Biochemist: The target is a bacterial FMN-dependent NADH-azoreductase, or one domain of it, with this sequence: MTKLLHISASPRGEKSKSRALALAHIKNRIATDPALQVDTIDLWDEVLPQFDGDWAAAKMTLFGEGEMTDEMQANWTHLTEITNRFTAADHYVFNVPMWNSGIPYRLKQYIDIITQPGFYTGSHPRPDIMAFCLARQQR
The starting binder, a 67-residue minibinder and our first current lead, is: HDESKNSAEVTAYIDGKKIDVDSEYDPKTGVASAFTPLFVNKLLTIEFKMKSGDKLDSAKMEFPLEN

Backbone model:
């Protein structure tokens, strides 16, 4: 079963041109693979955990250093849930507005979470696993 | 205001070395798309450059996936 993760970084919903292109790509993929499972993350609807000292402290408890509080455990569970959702997919589609020669901070936050060391095991590239639909947003 | 003559380029790098990617830009919508592989233990960099007249804007995304 093939899974596609759609990461939407635009706050504009249905008005976003980059999101419209991403959905068109996904529709074309479904036409050629009707069993494709699509999982959509709207980064502006998601609660992203704080990614600082609590993550580092939680990781250290896995090595026997310190104690994990209920708050640390909840953040760790949330962080690993986000990362597992990313790694469970076979293909990825990002739609990204361009703001003042940059990307949205919510997208940077998400990338920091999914790129933490120790969550990836593959060594071979997978063709067509990341599609980027990028648009300059006018204000 | 001639936005139909704007151009854009998506470039990808693995550990600083440019790789070939399939990319497209539609000046009517202002949207570019590109397809890249994903590498573990290598740095994937995606750079989007847009030219509007003499102005060049860019943005960069980096995916340092490590096991």
């Amino acid at each position: 079963m093939t899974k596609l993760l759609h990461i939407s970084a635009s706050p504009r919903g249905e008005k976003s041109k980059s999101r419209a292109l991403a959905l068109a790509h996904i529709k074309n993929r479904i036409a050629t693979d009707p069993a494709l499972q699509v999982d959509t993350i709207d980064l502006w609807d998601e609660v992203l955990p704080q990614f600082d000292g609590d993550w580092a402290a939680a990781k250290m408890t896995l090595f026997g250093e310190g104690e994990m509080t209920d708050e640390m455990q909840a953040n760790w569970t949330h962080l690993t849930e986000i990362t597992n959702r990313f790694t469970a997919a076979d293909h990825y589609v990002f739609n990204v507005p361009m703001w003042n020669s940059g990307i949205p901070y919510r997208l940077k936050q998400y990338i920091d979470i999914i790129t933490q060391p120790g969550f990836y095991t593959g060594s071979h590239p997978r063709p067509d696993i990341m599609a980027f639909c990028l648009a300059r947003q006018q204000r | 205001h001639d936005e139909s003559k704007n151009s854009a380029e998506v470039t990808a790098y693995i550990d600083g070395k440019k790789i070939d990617v399939d990319s497209e830009y539609d000046p009517k919508t202002g949207v570019a798309s590109a397809f890249t592989p994903l590498f573990v233990n290598k740095l994937l960099t995606i750079e989007f450059k847009m030219k509007s007249g003499d102005k060049l804007d860019s943005a960069k995304m980096e995916f340092p996936l490590e096991n």
Every structure and every outcome we discuss is computed by a structure prediction model; no binding has been measured in an assay. First, position 38, a leucine in a binder loop. If we swap in the L38Y variant, does the binder hold onto the target any differently?

Structural biologist: Not really; the predicted binding is about the same, so the current lead stays. The binder's Leu38 packs on the target's Met130. Tyr38 keeps that contact and adds the target's Tyr92. Elsewhere, the binder's Met50 picks up Met98 and Ala135, while its Phe63 loses Met130. A large aromatic ring seems to be tolerated here without being needed.

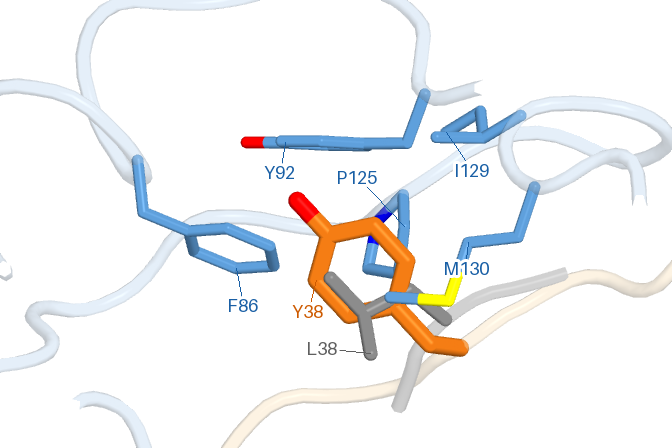
Close-up of L38Y, with the old side chain in gray, the new one in orange and the target's Phe86, Tyr92, Pro125, Ile129 and Met130 in blue. Here and below, any dashes link polar atoms that lie close in one sampled model; some don't hold up in repeat predictions, and the text doesn't count them.

Biochemist: Val40 sits in the same loop. What is the net effect on binding when the current lead is altered to give the V40A variant?

Structural biologist: No net effect is predicted, and the mutation is not carried forward. Val40 packs on the target's Tyr120; the smaller Ala40 rests against the target's Arg126 instead. One modest contact replaces another, which may be why the balance barely moves.

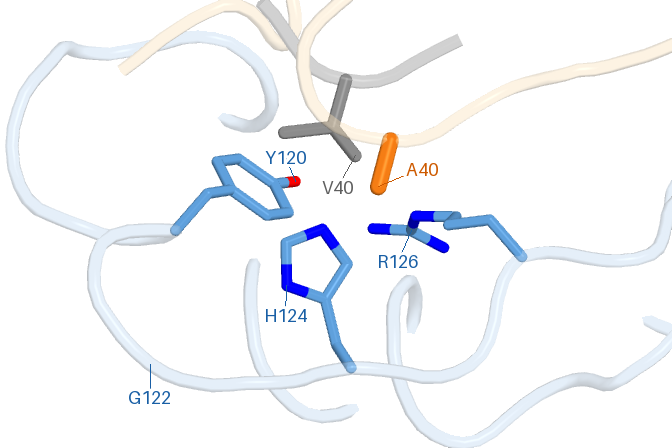
Close-up of V40A, with the target's Tyr120, Gly122, His124 and Arg126.

Biochemist: Next, three mutations at once, all in binder strands: F35Y + M50Y + F63V. If they were made, would you call the result a stronger or weaker binder?

Structural biologist: Weaker, and by a large margin, according to the prediction. The current lead is unchanged. In it, Phe35 packs on the target's His25 and Ala131, Met50 on Arg136, and Phe63 on a greasy group made of Phe94, Ile111, Met130 and Phe132. For the variant, the model finds no placement it can trust, so there are no new contacts to read. Valine is much smaller than phenylalanine and may underfill that group, but the three mutations came together and none can be blamed alone.

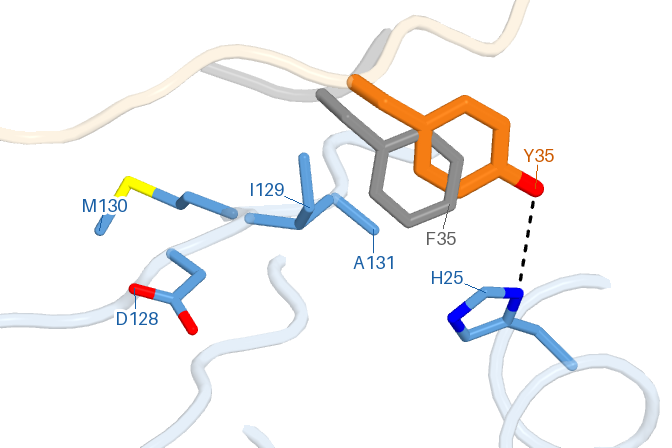
Close-up of F35Y, with the target's His25, Asp128, Ile129, Met130 and Ala131.

Biochemist: Another triple: D57E + F63V + L65M. Positions 57 and 63 lie in the binder's last strand, and 65 in the loop after it. Would this variant bind the target better or worse than the current lead?

Structural biologist: Far worse, by prediction, so it is dropped. Asp57 forms a salt bridge with the target's Arg136 and a hydrogen bond to Ser101. Phe63 fills the greasy group just described, and Leu65 packs on Thr115 and Tyr120. Again the variant has no dependable pose. Glutamate keeps the charge of aspartate and methionine stays hydrophobic, so the loss of bulk at 63 is a reasonable suspect. It is also shared with the previous triple, though neither test isolates it.

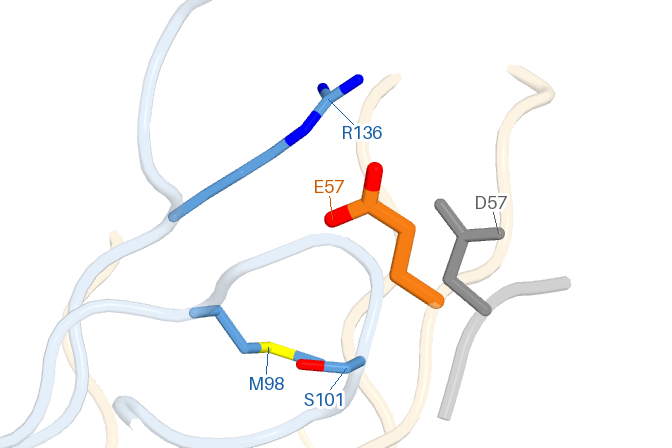
Close-up of D57E, with the target's Met98, Ser101 and Arg136.

Biochemist: Now a single mutation in the binder's third strand, S33P. How would you describe its impact on binding?

Structural biologist: Negative, most likely, and strongly so; the current lead stands. Ser33 itself does little, lying loosely near the target's Leu21, His25 and Phe132. Those contacts cannot explain so large a predicted drop. The likelier reason is the proline, whose rigid ring fits poorly within a strand. The model gives no reliable position for the variant.

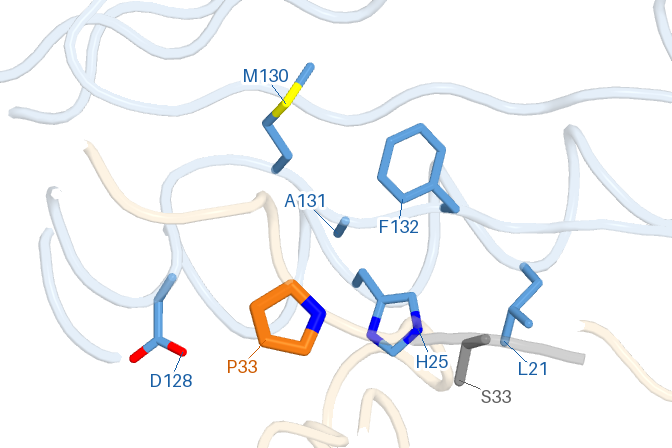
Close-up of S33P, with the variant laid onto the earlier design's pose and the target's Leu21, His25, Asp128, Met130, Ala131 and Phe132 shown.

Biochemist: Back to the loop at 65, this time alone. Would you expect L65Y to destabilise the binder–target complex?

Structural biologist: Yes, the complex is likely destabilised, plainly though not drastically, and the mutation is not kept. Tyr65 still packs on the target's Thr115 and Tyr120, just as Leu65 does. The change shows up further away. The backbone of the binder's Ala32 switches its hydrogen bond from Leu134 to Phe132, Ala34 switches from Phe132 to Met130, and Val31 loses Lys17 and Leu21. Tyrosine's extra bulk may be pushing the strand pairing out of place.

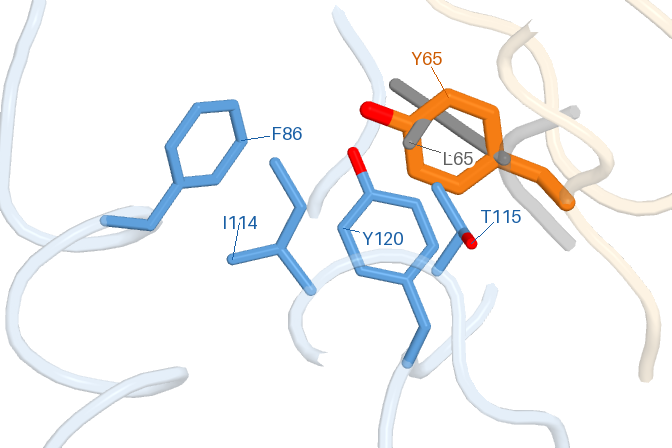
Close-up of L65Y, with the target's Phe86, Ile114, Thr115 and Tyr120.

Biochemist: Consider A34E + F35M + I46L, two mutations in the third strand and one in the fourth. If we swap in this variant, does the binder hold onto the target any differently?

Structural biologist: Yes, it is predicted to lose hold badly, so we keep the current lead. There, Ala34's backbone hydrogen-bonds with that of the target's Phe132, Phe35 packs on His25 and Ala131, and Ile46 packs on Phe132. The variant yields no pose worth interpreting. Glutamate puts a charge into a largely hydrophobic region, which may hurt, but the test cannot separate it from the other two.

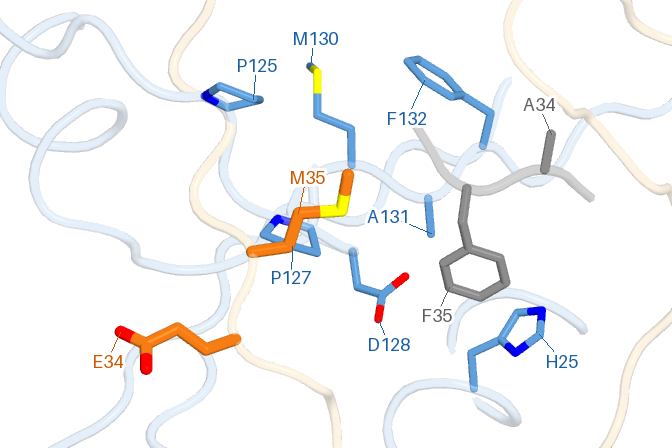
Close-up of A34E and F35M, with the variant laid onto the earlier design's pose and the target's His25, Pro125, Pro127, Asp128, Met130, Ala131 and Phe132 shown.

Biochemist: Thr29 is in the loop just before that third strand. What is the net effect on binding when the current lead is altered to give the T29E variant?

Structural biologist: A net gain in predicted binding, and a plain one, so T29E becomes part of the current lead. Thr29 has only a glancing contact with the target's Lys17, whereas Glu29 forms a salt bridge with it. Opposite charges attract, which probably accounts for much of the gain. The binder's Met50 also picks up Met98 and Leu134.

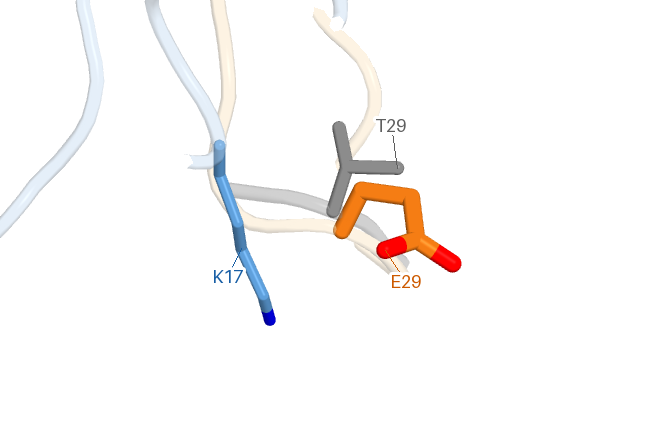
Close-up of T29E, with the target's Lys17.

Biochemist: With Glu29 in place, take A32P, in the third strand. If it were made, would you call the result a stronger or weaker binder?

Structural biologist: Weaker, and the predicted loss is large; the current lead is kept. Ala32 pairs with the target through a hydrogen bond between its backbone and that of Leu134. Within a chain, proline has no backbone N–H to offer, so it is a poor residue for strand pairing. The model cannot place this variant with confidence.

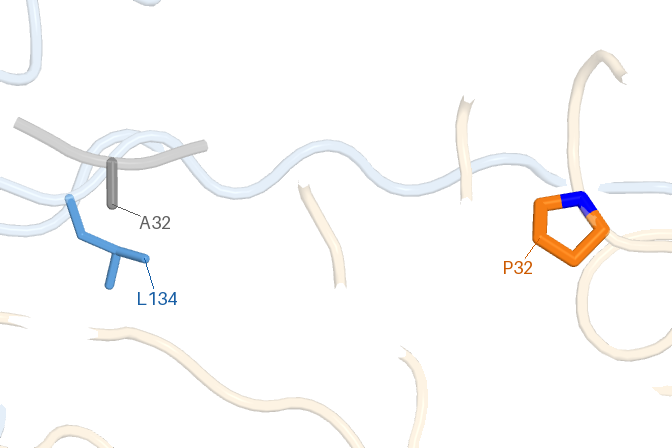
Close-up of A32P, with the variant laid onto the earlier design's pose and the target's Leu134 shown.

Biochemist: Thr36 is at the far end of the same strand. Would the T36A variant bind the target better or worse than the current lead?

Structural biologist: Better, by prediction, and T36A is carried forward. The backbone hydrogen bond with the target's Met130 is there before and after, so the threonine side chain is evidently not needed for it. The other shifts are small: the binder's Ser33 gains Cys133, Met61 gains Leu134, and Asn67 loses Thr121. Those contacts only partly explain the improvement.

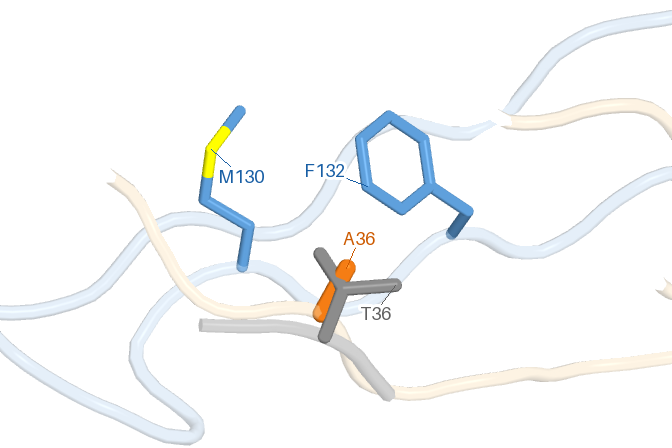
Close-up of T36A, with the target's Met130 and Phe132.

Biochemist: Now F35W + P64F + E66S, one mutation in the third strand and two in the C-terminal loop. How would you describe their combined impact on binding?

Structural biologist: Positive, most likely, and all three join the current lead. Phe35 packs on the target's His25 and Ala131; Trp35 keeps both and adds Ile129. Pro64 packs on Thr115, but Phe64 scarcely reaches it. Glu66 lies loosely near Gln116, Pro117 and Gly118, while Ser66 makes backbone hydrogen bonds with Gly118, Phe119 and Tyr120. The neighbouring Asn67 gains one with Tyr120, and Ser33 loses Cys133. The larger aromatic surface at 35 and the firmer loop pairing both look helpful, but nothing here divides the credit.

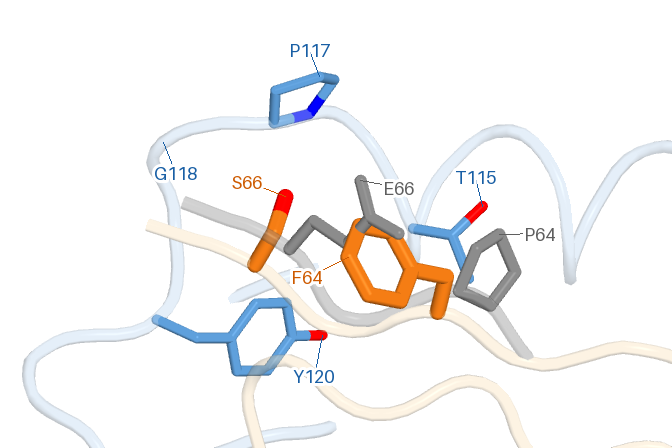
Close-up of P64F and E66S, with the target's Thr115, Pro117, Gly118 and Tyr120.

Biochemist: Ser58 is in the binder's fifth strand. Would you expect S58F to destabilise the binder–target complex?

Structural biologist: Yes, the complex is likely destabilised, by a clear margin, and the mutation is rejected. Ser58's backbone hydrogen-bonds with that of the target's Gly102. In the variant that bond is gone, the binder sits differently on the target, and Phe58 only grazes Asp90 and His91. A bulky ring is probably too large for this spot.

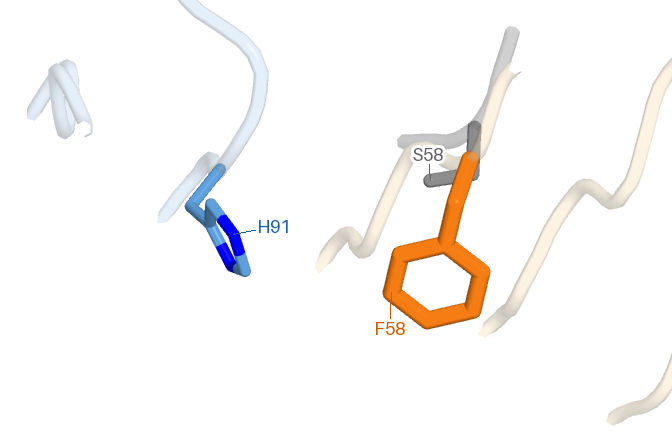
Close-up of S58F, with the old binder laid onto the new pose and the target's His91 shown.

Biochemist: Val31 is near the start of the third strand. If we swap in the V31T variant, does the binder hold onto the target any differently?

Structural biologist: Not really; predicted binding is about the same, and the current lead keeps its valine. Val31 packs on the target's Lys17, Leu21 and Ala135. Thr31 retains Lys17 and Ala135 but gives up Leu21. The two side chains are similar in size, which may be why the swap costs so little.

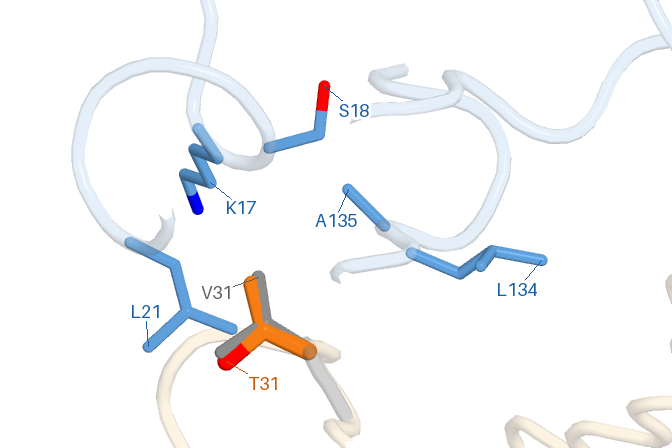
Close-up of V31T, with the target's Lys17, Ser18, Leu21, Leu134 and Ala135.

Biochemist: The same kind of swap can be made in the fourth strand, at Ile46. What is the net effect on binding when the current lead is altered to give the I46T variant?

Structural biologist: A large net loss in predicted binding, so isoleucine stays. Ile46 packs on the target's Phe132. Thr46 hardly meets that ring, and the whole binder takes up a different pose. A polar side chain is likely a poor partner for phenylalanine.

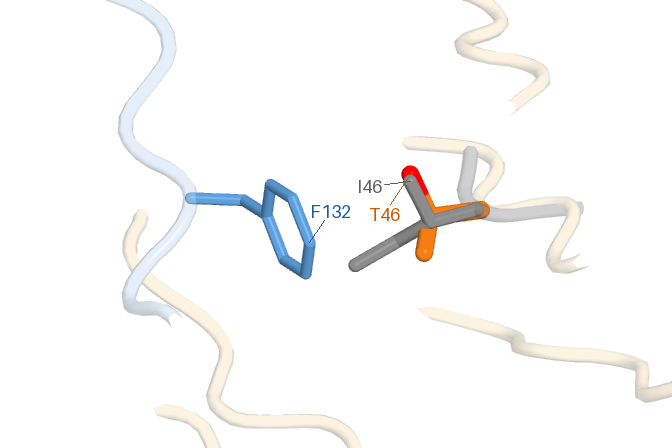
Close-up of I46T, with the old binder laid onto the new pose and the target's Phe132 shown.

Biochemist: Met61, in the fifth strand, is another hydrophobic residue. If M61A were made, would you call the result a stronger or weaker binder?

Structural biologist: Weaker, plainly, in the model's view, and the mutation is not adopted. Met61 packs on the target's Ile103, Ile111, Phe132 and Leu134; Ala61 just brushes Ile111. The binder's Phe48 gains Met98, but Lys55 loses Arg139, and Asp57 loses both its salt bridge with Arg139 and its hydrogen bond to the backbone of Gln137. Alanine is probably too short to fill the space methionine occupies.

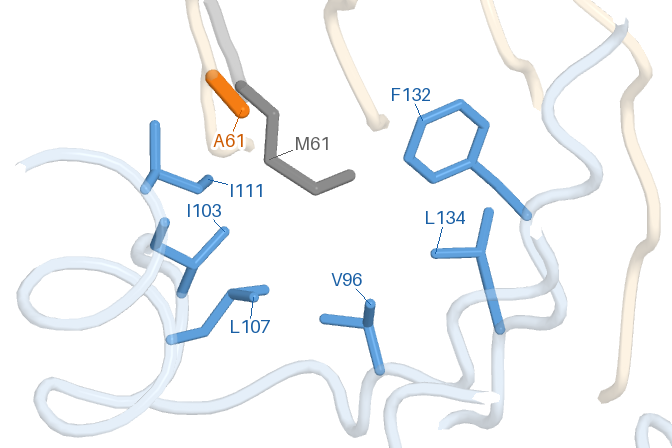
Close-up of M61A, with the target's Val96, Ile103, Leu107, Ile111, Phe132 and Leu134.

Biochemist: Another combination: E24N + V31L + A36Y, the first in the second strand and the others in the third. Would this variant bind the target better or worse than the current lead?

Structural biologist: Far worse, by prediction, and none of it is kept. Glu24 only skims the target's His25, and Asn24 has no lasting contact. Val31's packing on Lys17, Leu21 and Ala135 gives way to a faint touch on Cys133 and Leu134. Ala36's backbone hydrogen bond with Met130 disappears, and the binder shifts to another pose. Tyrosine may be too bulky at 36, but the mutations were not tested apart.

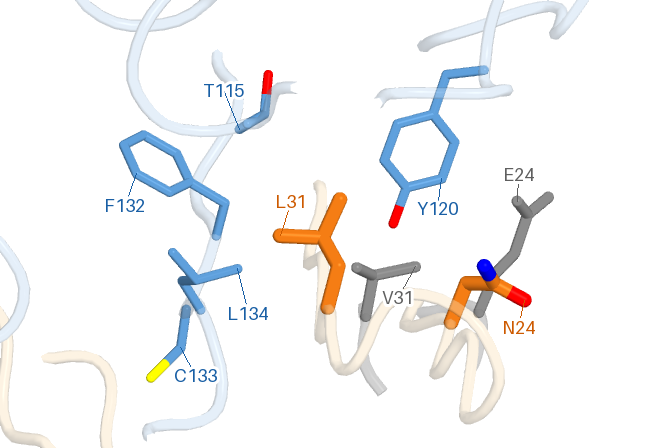
Close-up of E24N and V31L, with the old binder laid onto the new pose and the target's Thr115, Tyr120, Phe132, Cys133 and Leu134 shown.

Biochemist: Position 38 again, now with a small polar residue. How would you describe the impact of L38S on binding?

Structural biologist: Negligible, most likely, so Leu38 remains. Leu38 packs on the target's Met130, and its backbone hydrogen-bonds with that of Asp128. Ser38 loses the packing, keeps the backbone bond, and adds a side-chain hydrogen bond to the backbone of Asp128. The new polar contact may make up for the lost hydrophobic one.

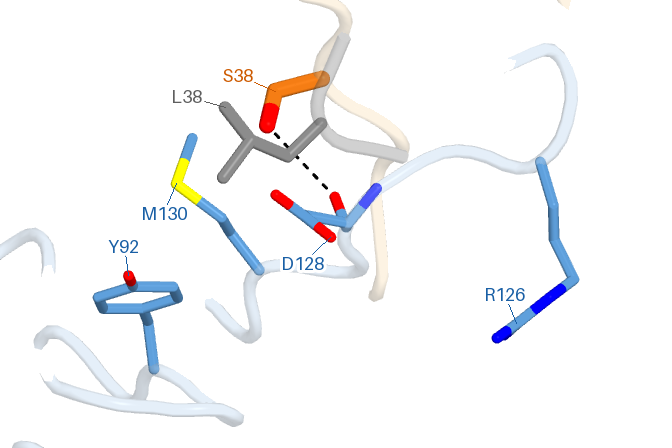
Close-up of L38S, with the target's Tyr92, Arg126, Asp128 and Met130.

Biochemist: Which design is the best overall, and how does it compare with the start?

Structural biologist: It is the lead carrying T29E, T36A and F35W + P64F + E66S, and it is predicted to bind far better than the starting design. Its sequence is: HDESKNSAEVTAYIDGKKIDVDSEYDPKEGVASAWAPLFVNKLLTIEFKMKSGDKLDSAKMEFFLSN

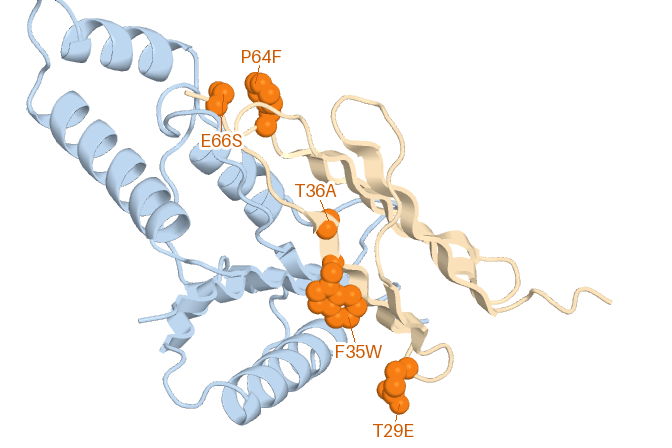
The whole final complex, with the target in pale blue, the binder in pale orange and the side chains that differ from the start as orange spheres.

Biochemist: So what does this target want from a binder?

Structural biologist: The predictions favor a binder whose third strand pairs, backbone to backbone, with the target's strand from Met130 to Arg136. Proline should be kept out of it: at 32 and at 33 it is predicted to be very costly. Position 31 accepts valine or threonine. Position 36 does better with alanine than threonine, and tyrosine there appeared only in a failed combination. Just before the strand, a negative charge at 29 suits Lys17.

Behind that pairing, the target offers a hydrophobic surface around Phe94, Ile111, Met130, Phe132 and Leu134. It calls for isoleucine rather than threonine at 46 and a long side chain such as methionine at 61. Phenylalanine at 63 looks valuable, since both variants that shrank it to valine fared badly, though always alongside other mutations. Tryptophan at 35 is promising with the same caveat.

Around the edges, Asp57 can pair with the target's arginines, and 58 should stay small. Leucine is preferred to tyrosine at 65, and serine at 66 goes with good loop pairing, though it was never tested alone. Positions 38 and 40 are forgiving, so they are sensible places to change for other reasons. The things to avoid are proline in the pairing strand, polar or shortened side chains facing the hydrophobic surface, and a bulky ring at 58.